The surface this antibody Fv covers is largely helical, mixing hydrophobic, polar and charged side chains. It belongs to a Cdc37 C-terminal domain-containing protein from Rhabditida. Every structure and effect on binding described here is computed, with an interface score standing in for experiment.

Target sequence: MLVYRFRAADPSYAKMFRQEVDAFCDRLRKRGKDKRDAAIAEYETEEKAKRIAASPGGMDPQEVYESLPEDMRAAFDSQEVARLQEVAEKMDREVFTYHLQRCIDSGLWIPDANAAKEETVNNN

Starting antibody: VH: QVQLQQPGAELVKPGASVKLSCKASGYTGPAQTMNWVKQRPGQGLEWIGNIFVVLRLIHYNEKFKNKATLTVDTSSSTAYMQLSSLTSDDSAVYYCANRHLAIMYWGQGTLVTVSA VL: DIVMTQAAPSVPVTPGESVSISCRSSKSVLTSSGTNTLYWFLQRPGQSPQLLIYRASTRFSGVPDRFSGSGSGTAFTLRISRVEAEDVGVYYCLQGVEYPDTFGAGTKLELK

Folding the sequences together gives this model.
């Protein structure tokens, strides 16, 4: 049985936060905008480095998720291995394995160690 | 670089089963398939099937669906193929071949001889 | 099933000659993402197959540049420039686009 784990790094939250800060900066104009942009960039760099350091293969799960083909992203959002297996049957094999490897290397998906014992999911 | 270790030979009786092993070492990304290929003496290559290791998704050539059973033990990095109800037609070299992305590496093959 | 056809079962060569080996598929091996999932393998006498070319034209690491692959869709060619003695063996094509994966029957390269 495969167990998955989806990282909660949602880029839409980072974007909304940046938009709110940028709106405030527009009222202060020149100097405040530059300092705020620099502080945001430093924070994002530090957070990215933390995500990469925590990953099993040195890949940022946020960047991996954003780069997924739509079908794969939907399968991960569903949290159902069966949906991921269906995508594997239909997608170009190289494309699928390229993205799945990145999901594993970033920690976006963690294969279940117990499924390694011997049995396979019957996919008929 | 991937290395696949297979036993050199297996001698078995008609009607019996045999379980062939393929142990992987070296780098292979976890999003890999292990493929199995049959080659009779003096003949070409015939794809039996594969297992997508982390998904446990198995595909068989219909010709072998009732002959071969593919499994994997990821804790020992070993893939297995069991061949059942052996006949002389099953006497062949059986290769495992690991595919990761577009790259494929081959084991050295196991010679299975079915003899009374 | 996709049938892979290697029309020539054998090709005799003299060292230093150039040779082409053909492979034709009964259905396109071009994937929806634009990749030809077509392999070339060499099996030397008494050895397991080894990868030469993947994606129809990309040489595997360590394969000499005298080997080149070309073609797309249903017709593919492996070219060996200036054949050497160690190039003897059987050359197989394989499609990996549609299950079951299928090999050509092989083309044996022999020294004269």
């Amino acid at each position: 049985m495969l167990v998955y784990r989806f990282r909660a790094a949602d880029p839409s939250y980072a974007k909304m936060f940046r938009q709110e800060v940028d709106a405030f900066c527009d009222r202060l104009r020149k100097r405040g905008k530059d300092k705020r942009d620099a502080a945001i960039a430093e924070y994002e760099t530090e957070e990215k480095a933390k995500r990469i350091a925590a990953s099993p293969g040195g890949m940022d799960p946020q960047e991996v998720y954003e780069s997924l083909p739509e079908d794969m992203r939907a399968a991960f959002d569903s949290q159902e291995v069966a949906r991921l297996q269906e995508v594997a049957e239909k997608m170009d094999r190289e494309v699928f394995t390229y993205h799945l490897q990145r999901c594993i290397d970033s920690g976006l998906w963690i294969p279940d160690a117990n499924a390694a014992k011997e049995e396979t999911v019957n996919n008929n | 670089q991937v290395q696949l270790q297979q036993p050199g030979a297996e001698l078995v009786k008609p009607g019996a089963s045999v379980k062939l092993s393929c142990k992987a070492s070296g780098y292979t990304g976890p999003a890999q398939t292990m493929n199995w290929v049959k080659q009779r003496p003096g003949q070409g290559l015939e794809w039996i099937g594969n297992i997508f290791v982390v998904l446990r998704l198995i595909h068989y050539n219909e010709k072998f669906k009732n002959k071969a059973t593919l499994t994997v033990d990821t804790s020992s990095s070993t893939a297995y193929m069991q061949l059942s109800s052996l006949t002389s037609d099953d006497s062949a070299v059986y290769y495992c071949a690991n595919r990761h992305l577009a790259i494929m590496y081959w084991g050295q093959g196991t010679l299975v001889t079915v003899s009374a | 099933d996709i049938v892979m056809t290697q029309a020539a079962p054998s090709v005799p060569v003299t060292p230093g000659e150039s040779v082409s080996i053909s492979c034709r598929s009964s259905k396109s091996v071009l994937t929806s993402s634009g990749t030809n999932t077509l392999y070339w393998f060499l099996q030397r006498p008494g050895q397991s197959p080894q990868l030469l070319i993947y994606r129809a034209s990309t040489r595997f690491s360590g394969v000499p540049d005298r080997f080149s692959g070309s073609g797309s869709g249903t017709a593919f060619t492996l070219r060996i420039s200036r054949v050497e003695a160690e190039d003897v063996g059987v050359y197989y094509c394989l499609q990996g686009v549609e299950y079951p994966d299928t090999f050509g029957a092989g083309t044996k390269l022999e020294l004269k």

Heavy-chain residues carry the prefix H:, light-chain residues L:, and target residues none. Numbering runs sequentially along each chain. Each mutant is built on, and compared with, the best design so far: the incumbent.

## Mutant 1: L:Y99

The first mutation is Y to L at position L:99, in CDR-L3, where tyrosine lies against R93. The mutant is inferior by the score. It cannot be placed reliably on the target, perhaps because leucine lacks the aromatic face that suits arginine's flat, charged end.

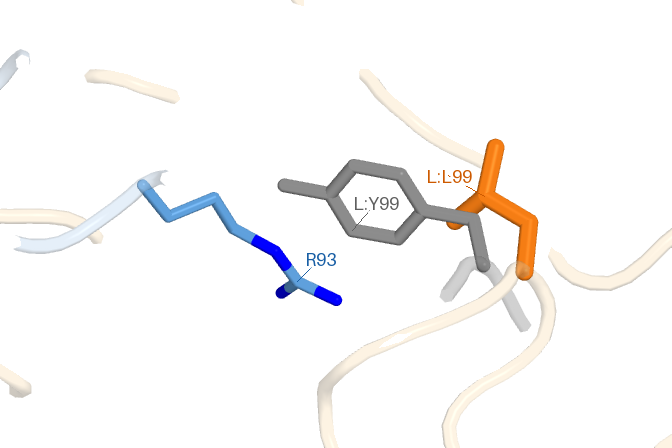
Y to L at L:99 beside R93, overlaid on the earlier pose, with the old side chain gray, the new orange and target residues blue. Throughout, dashed lines are the polar contacts of just the one model drawn; the text counts only contacts that most of the models share.

## Mutant 2: H:P30

In CDR-H1, proline rests against Q101 and I104. Changing P to N at position H:30 gives a design that is inferior by the score. Its placement is uncertain; a polar amide may be a poor neighbor for I104.

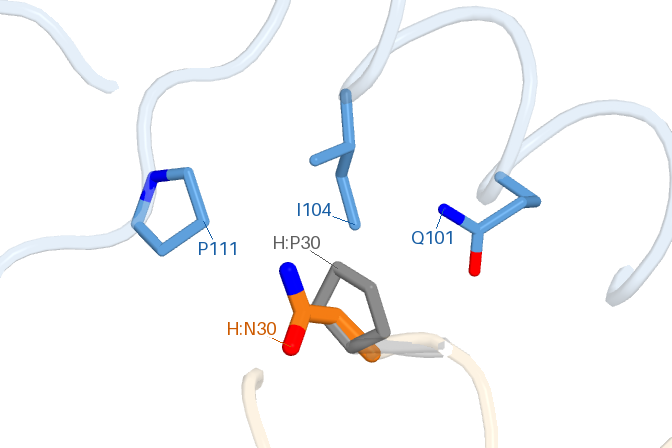
P to N at H:30, with Q101, I104 and P111.

## Mutant 3: H:L57

Next comes L to F at position H:57, a CDR-H2 leucine touching E89. By the score, this mutant is inferior. No dependable binding arrangement emerges, and the rigid ring may fit less readily than leucine.

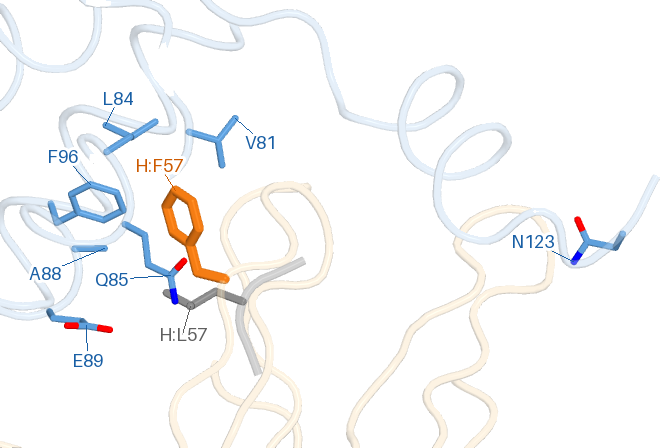
L to F at H:57, with target residues including Q85, A88 and E89.

## Mutant 4: H:A31

A to G at position H:31 alters a residue that contacts L100 and Q101 and hydrogen-bonds to Q101 through its backbone. The result is inferior by the score. The modelled complex is unreliable, possibly because glycine removes a useful methyl group and loosens that backbone.

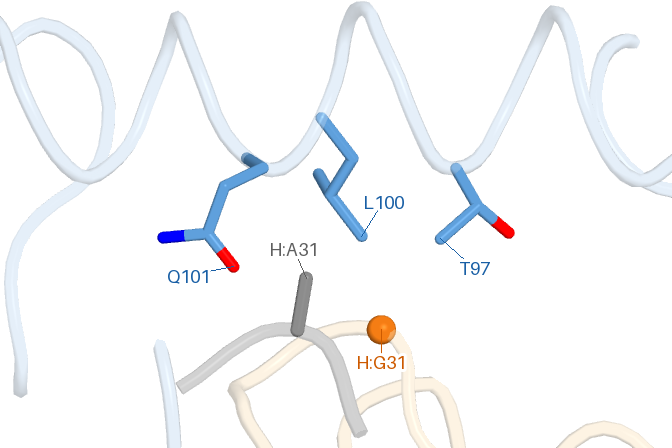
A to G at H:31, with T97, L100 and Q101.

## Mutant 5: H:R56

R to G at position H:56 removes a CDR-H2 side chain that touches A115 and hydrogen-bonds to its backbone. This mutant is superior by the score and becomes the incumbent. Glycine only grazes A115, so contacts do not explain the gain. It may let the loop turn more comfortably.

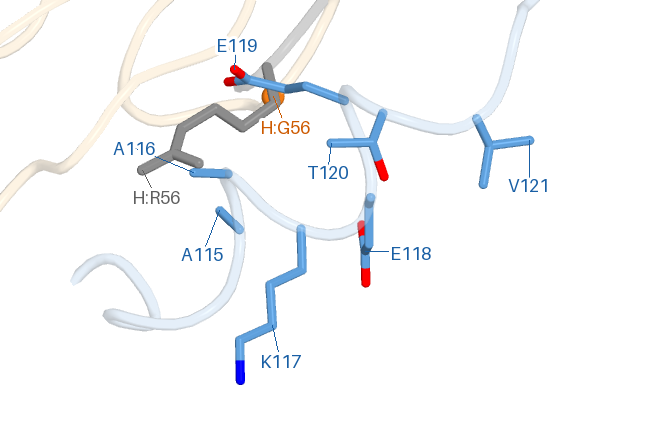
R to G at H:56, with target residues A115 through V121.

## Mutant 6: H:L55

H:L55 nestles among L84, F96, L100 and W109, its backbone hydrogen-bonded to Q85. With L to V at position H:55, the design is inferior by the score. Valine reaches only L100 and W109, and the binder repositions. H:L57, H:I58 and H:H59 pick up Q85, but the H:A31 hydrogen bond to Q101 disappears, as do contacts of H:V54 with W109 and H:L57 with E89. Valine is probably too short for this hydrophobic pocket.

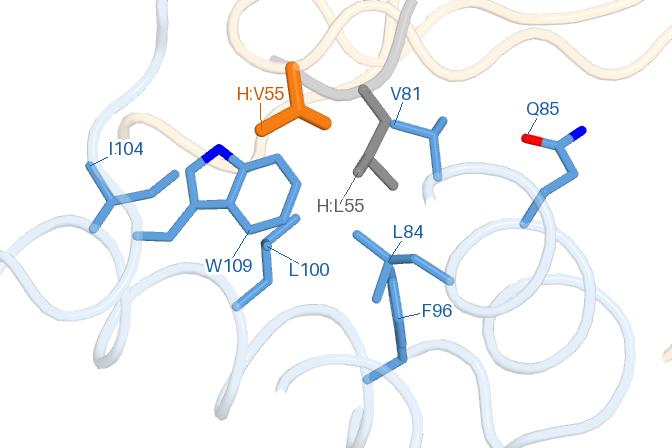
L to V at H:55, with target residues including L84, F96, L100 and W109.

## Mutant 7: H:P30

The proline against Q101 and I104 changes again, P to L at position H:30. The mutant is superior by the score and takes over as incumbent. Leucine only brushes Q101, while H:H100 gains close contact with that residue. Set beside asparagine, this suggests that a nonpolar side chain suits the site, with leucine perhaps allowing the loop more freedom than proline.

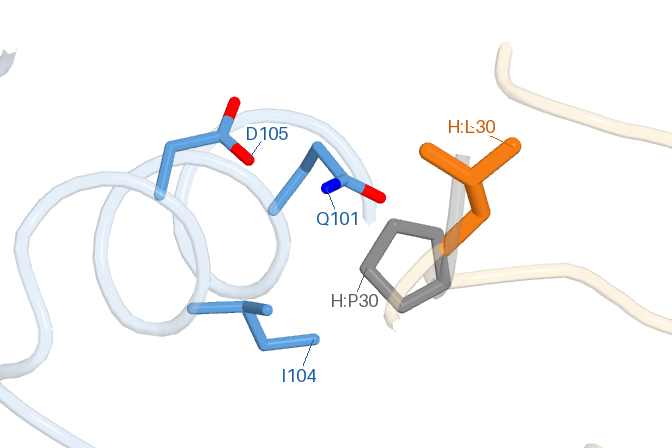
P to L at H:30, with Q101, I104 and D105.

## Mutant 8: H:L101

L to V at position H:101 shortens a CDR-H3 side chain lying on T97 and Y98. The score is essentially level, so leucine stays. Valine keeps both contacts and adds E94, which H:A102 also touches, while H:A31 and H:F52 reach T97. Extra contacts evidently need not improve predicted binding.

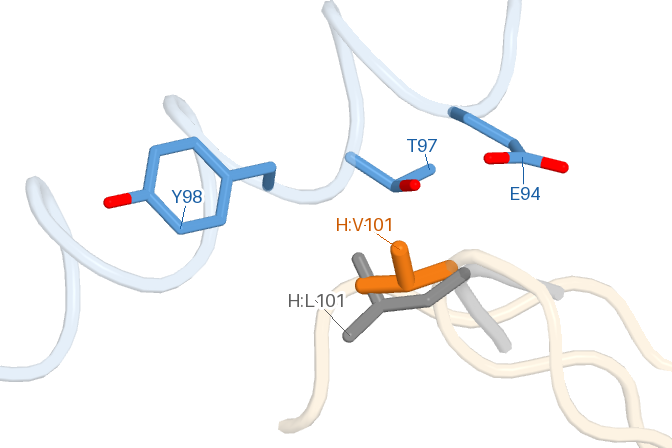
L to V at H:101, with E94, T97 and Y98.

## Mutant 9: H:L57

The leucine beside E89 now undergoes L to V at position H:57. This design is inferior by the score. Valine touches Q85 instead, and a new salt bridge between H:R99 and E94 brings no net benefit. Since both larger and smaller replacements lose, leucine's particular shape may matter.

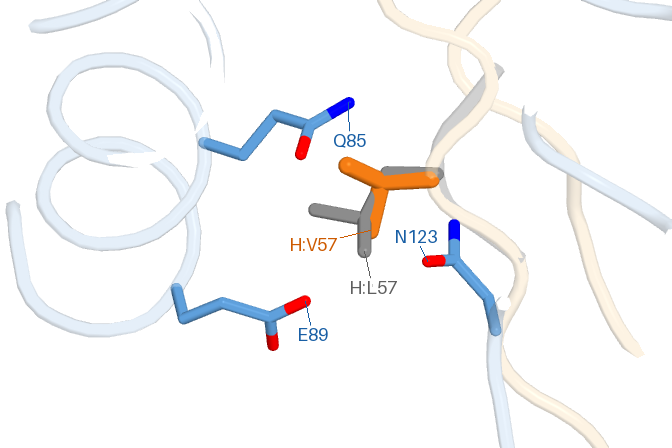
L to V at H:57, with Q85, E89 and N123, the old binder overlaid on the new pose.

## Mutant 10: H:T28

T to W at position H:28 enlarges a CDR-H1 residue with no consistent hold on the target. By the score the two designs are comparable, and the incumbent stands. The binder moves and H:R99 pairs with E94, but tryptophan finds no lasting partner, which probably leaves its bulk unused.

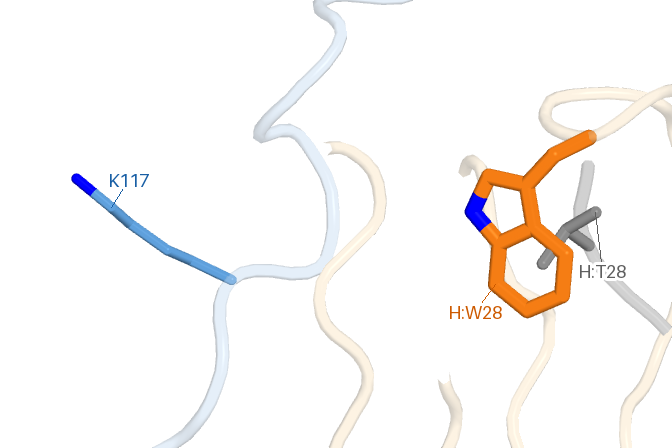
T to W at H:28, with K117.

## Mutant 11: H:L57

L to R at position H:57 replaces the leucine touching E89 with a positively charged residue. The mutant is far inferior by the score. No trustworthy complex is predicted, despite the apparent charge match. Leucine's compact, nonpolar shape again seems the better fit.

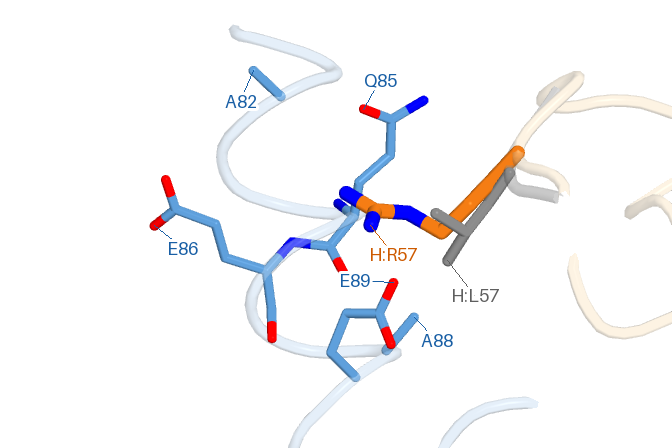
L to R at H:57, overlaid on the earlier pose, with A82, Q85, E86, A88 and E89.

## Mutant 12: H:V53 and H:H100

Two mutations arrive together: V to P at position H:53, which makes no regular target contact, and H to F at position H:100, which leans on Q101. The pair is superior by the score, and both are carried forward.

Proline likewise stays clear of the target, and phenylalanine keeps the Q101 contact. As the binder resettles, H:A31 and H:F52 gain T97, while H:V54 leaves P111 and H:L57 leaves E89. Proline may stiffen CDR-H2, or the less polar ring may sit better against Q101, but neither mutation can be credited alone.

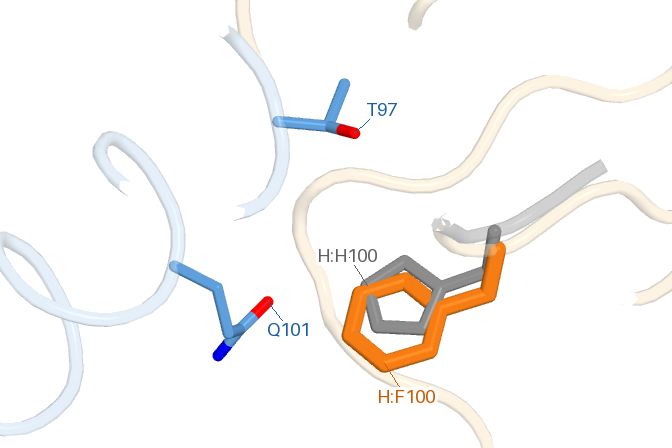
H to F at H:100, with T97 and Q101.

## Mutant 13: L:E98

E to G at position L:98 removes a CDR-L3 glutamate that only skims R93. The score hardly moves, and glutamate is retained. Glycine skims R93 too, suggesting that this acid contributes little despite the nearby positive charge.

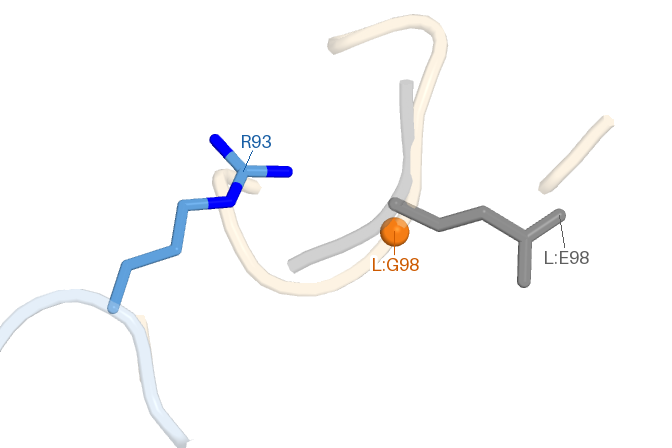
E to G at L:98, with R93.

## Mutant 14: H:I58

I to V at position H:58 trims a CDR-H2 residue lacking persistent target contact. The mutant is on a par with the incumbent, which remains. The binder's placement changes, but valine also stays unengaged, so the missing carbon probably matters little.

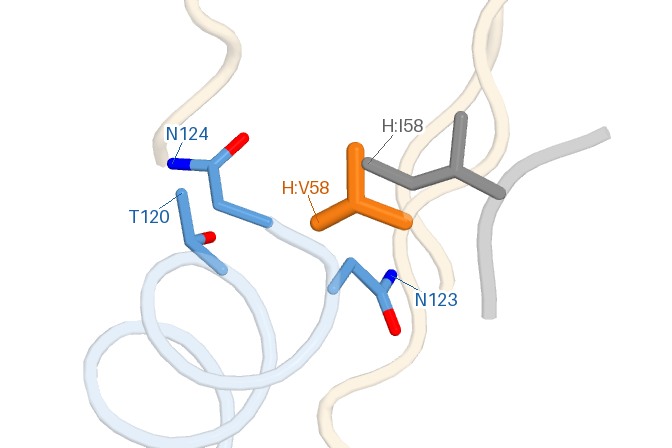
I to V at H:58, with T120, N123 and N124.

## What the target wants

The best design is mutant 12, which carries H:L30, H:P53, H:G56 and H:F100. It is far superior to the start by the score, and its interface is confidently predicted.

Final antibody: VH: QVQLQQPGAELVKPGASVKLSCKASGYTGLAQTMNWVKQRPGQGLEWIGNIFPVLGLIHYNEKFKNKATLTVDTSSSTAYMQLSSLTSDDSAVYYCANRFLAIMYWGQGTLVTVSA VL: DIVMTQAAPSVPVTPGESVSISCRSSKSVLTSSGTNTLYWFLQRPGQSPQLLIYRASTRFSGVPDRFSGSGSGTAFTLRISRVEAEDVGVYYCLQGVEYPDTFGAGTKLELK

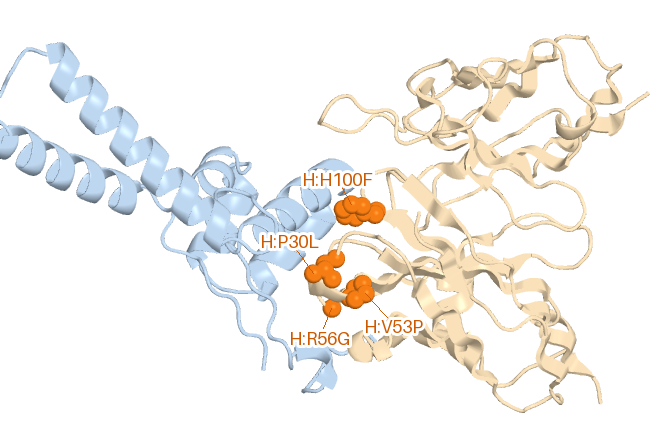
The final complex, with the target pale blue, the binder pale orange and side chains changed from the start as orange spheres.

The predictions favor a hydrophobic core, with leucine at H:55 reaching L84, F96, L100 and W109, flanked by H:F52 and H:V54. Along the helix bearing Q101, they favor leucine at H:30 and alanine at H:31, both hydrogen-bonding to Q101 through their backbones. Phenylalanine at H:100 is favored in combination with proline at H:53, while either leucine or valine serves at H:101. CDR-H2 does best with glycine at H:56 and leucine at H:57, which now touches Q85.

Polar contacts complete the modelled interface. L:T31 and L:S33 hydrogen-bond to D92 and H:H59 to E89, while L:R55 and L:D101 form salt bridges with E94 and R93, respectively. These go untested, but the aromatic L:Y99 against R93 appears worth keeping.

The predictions argue against shrinking H:31 or H:55, placing asparagine at H:30, or swapping H:L57 for phenylalanine, valine or especially arginine. The peripheral mutations at H:28, H:58 and L:98 offer no computed advantage.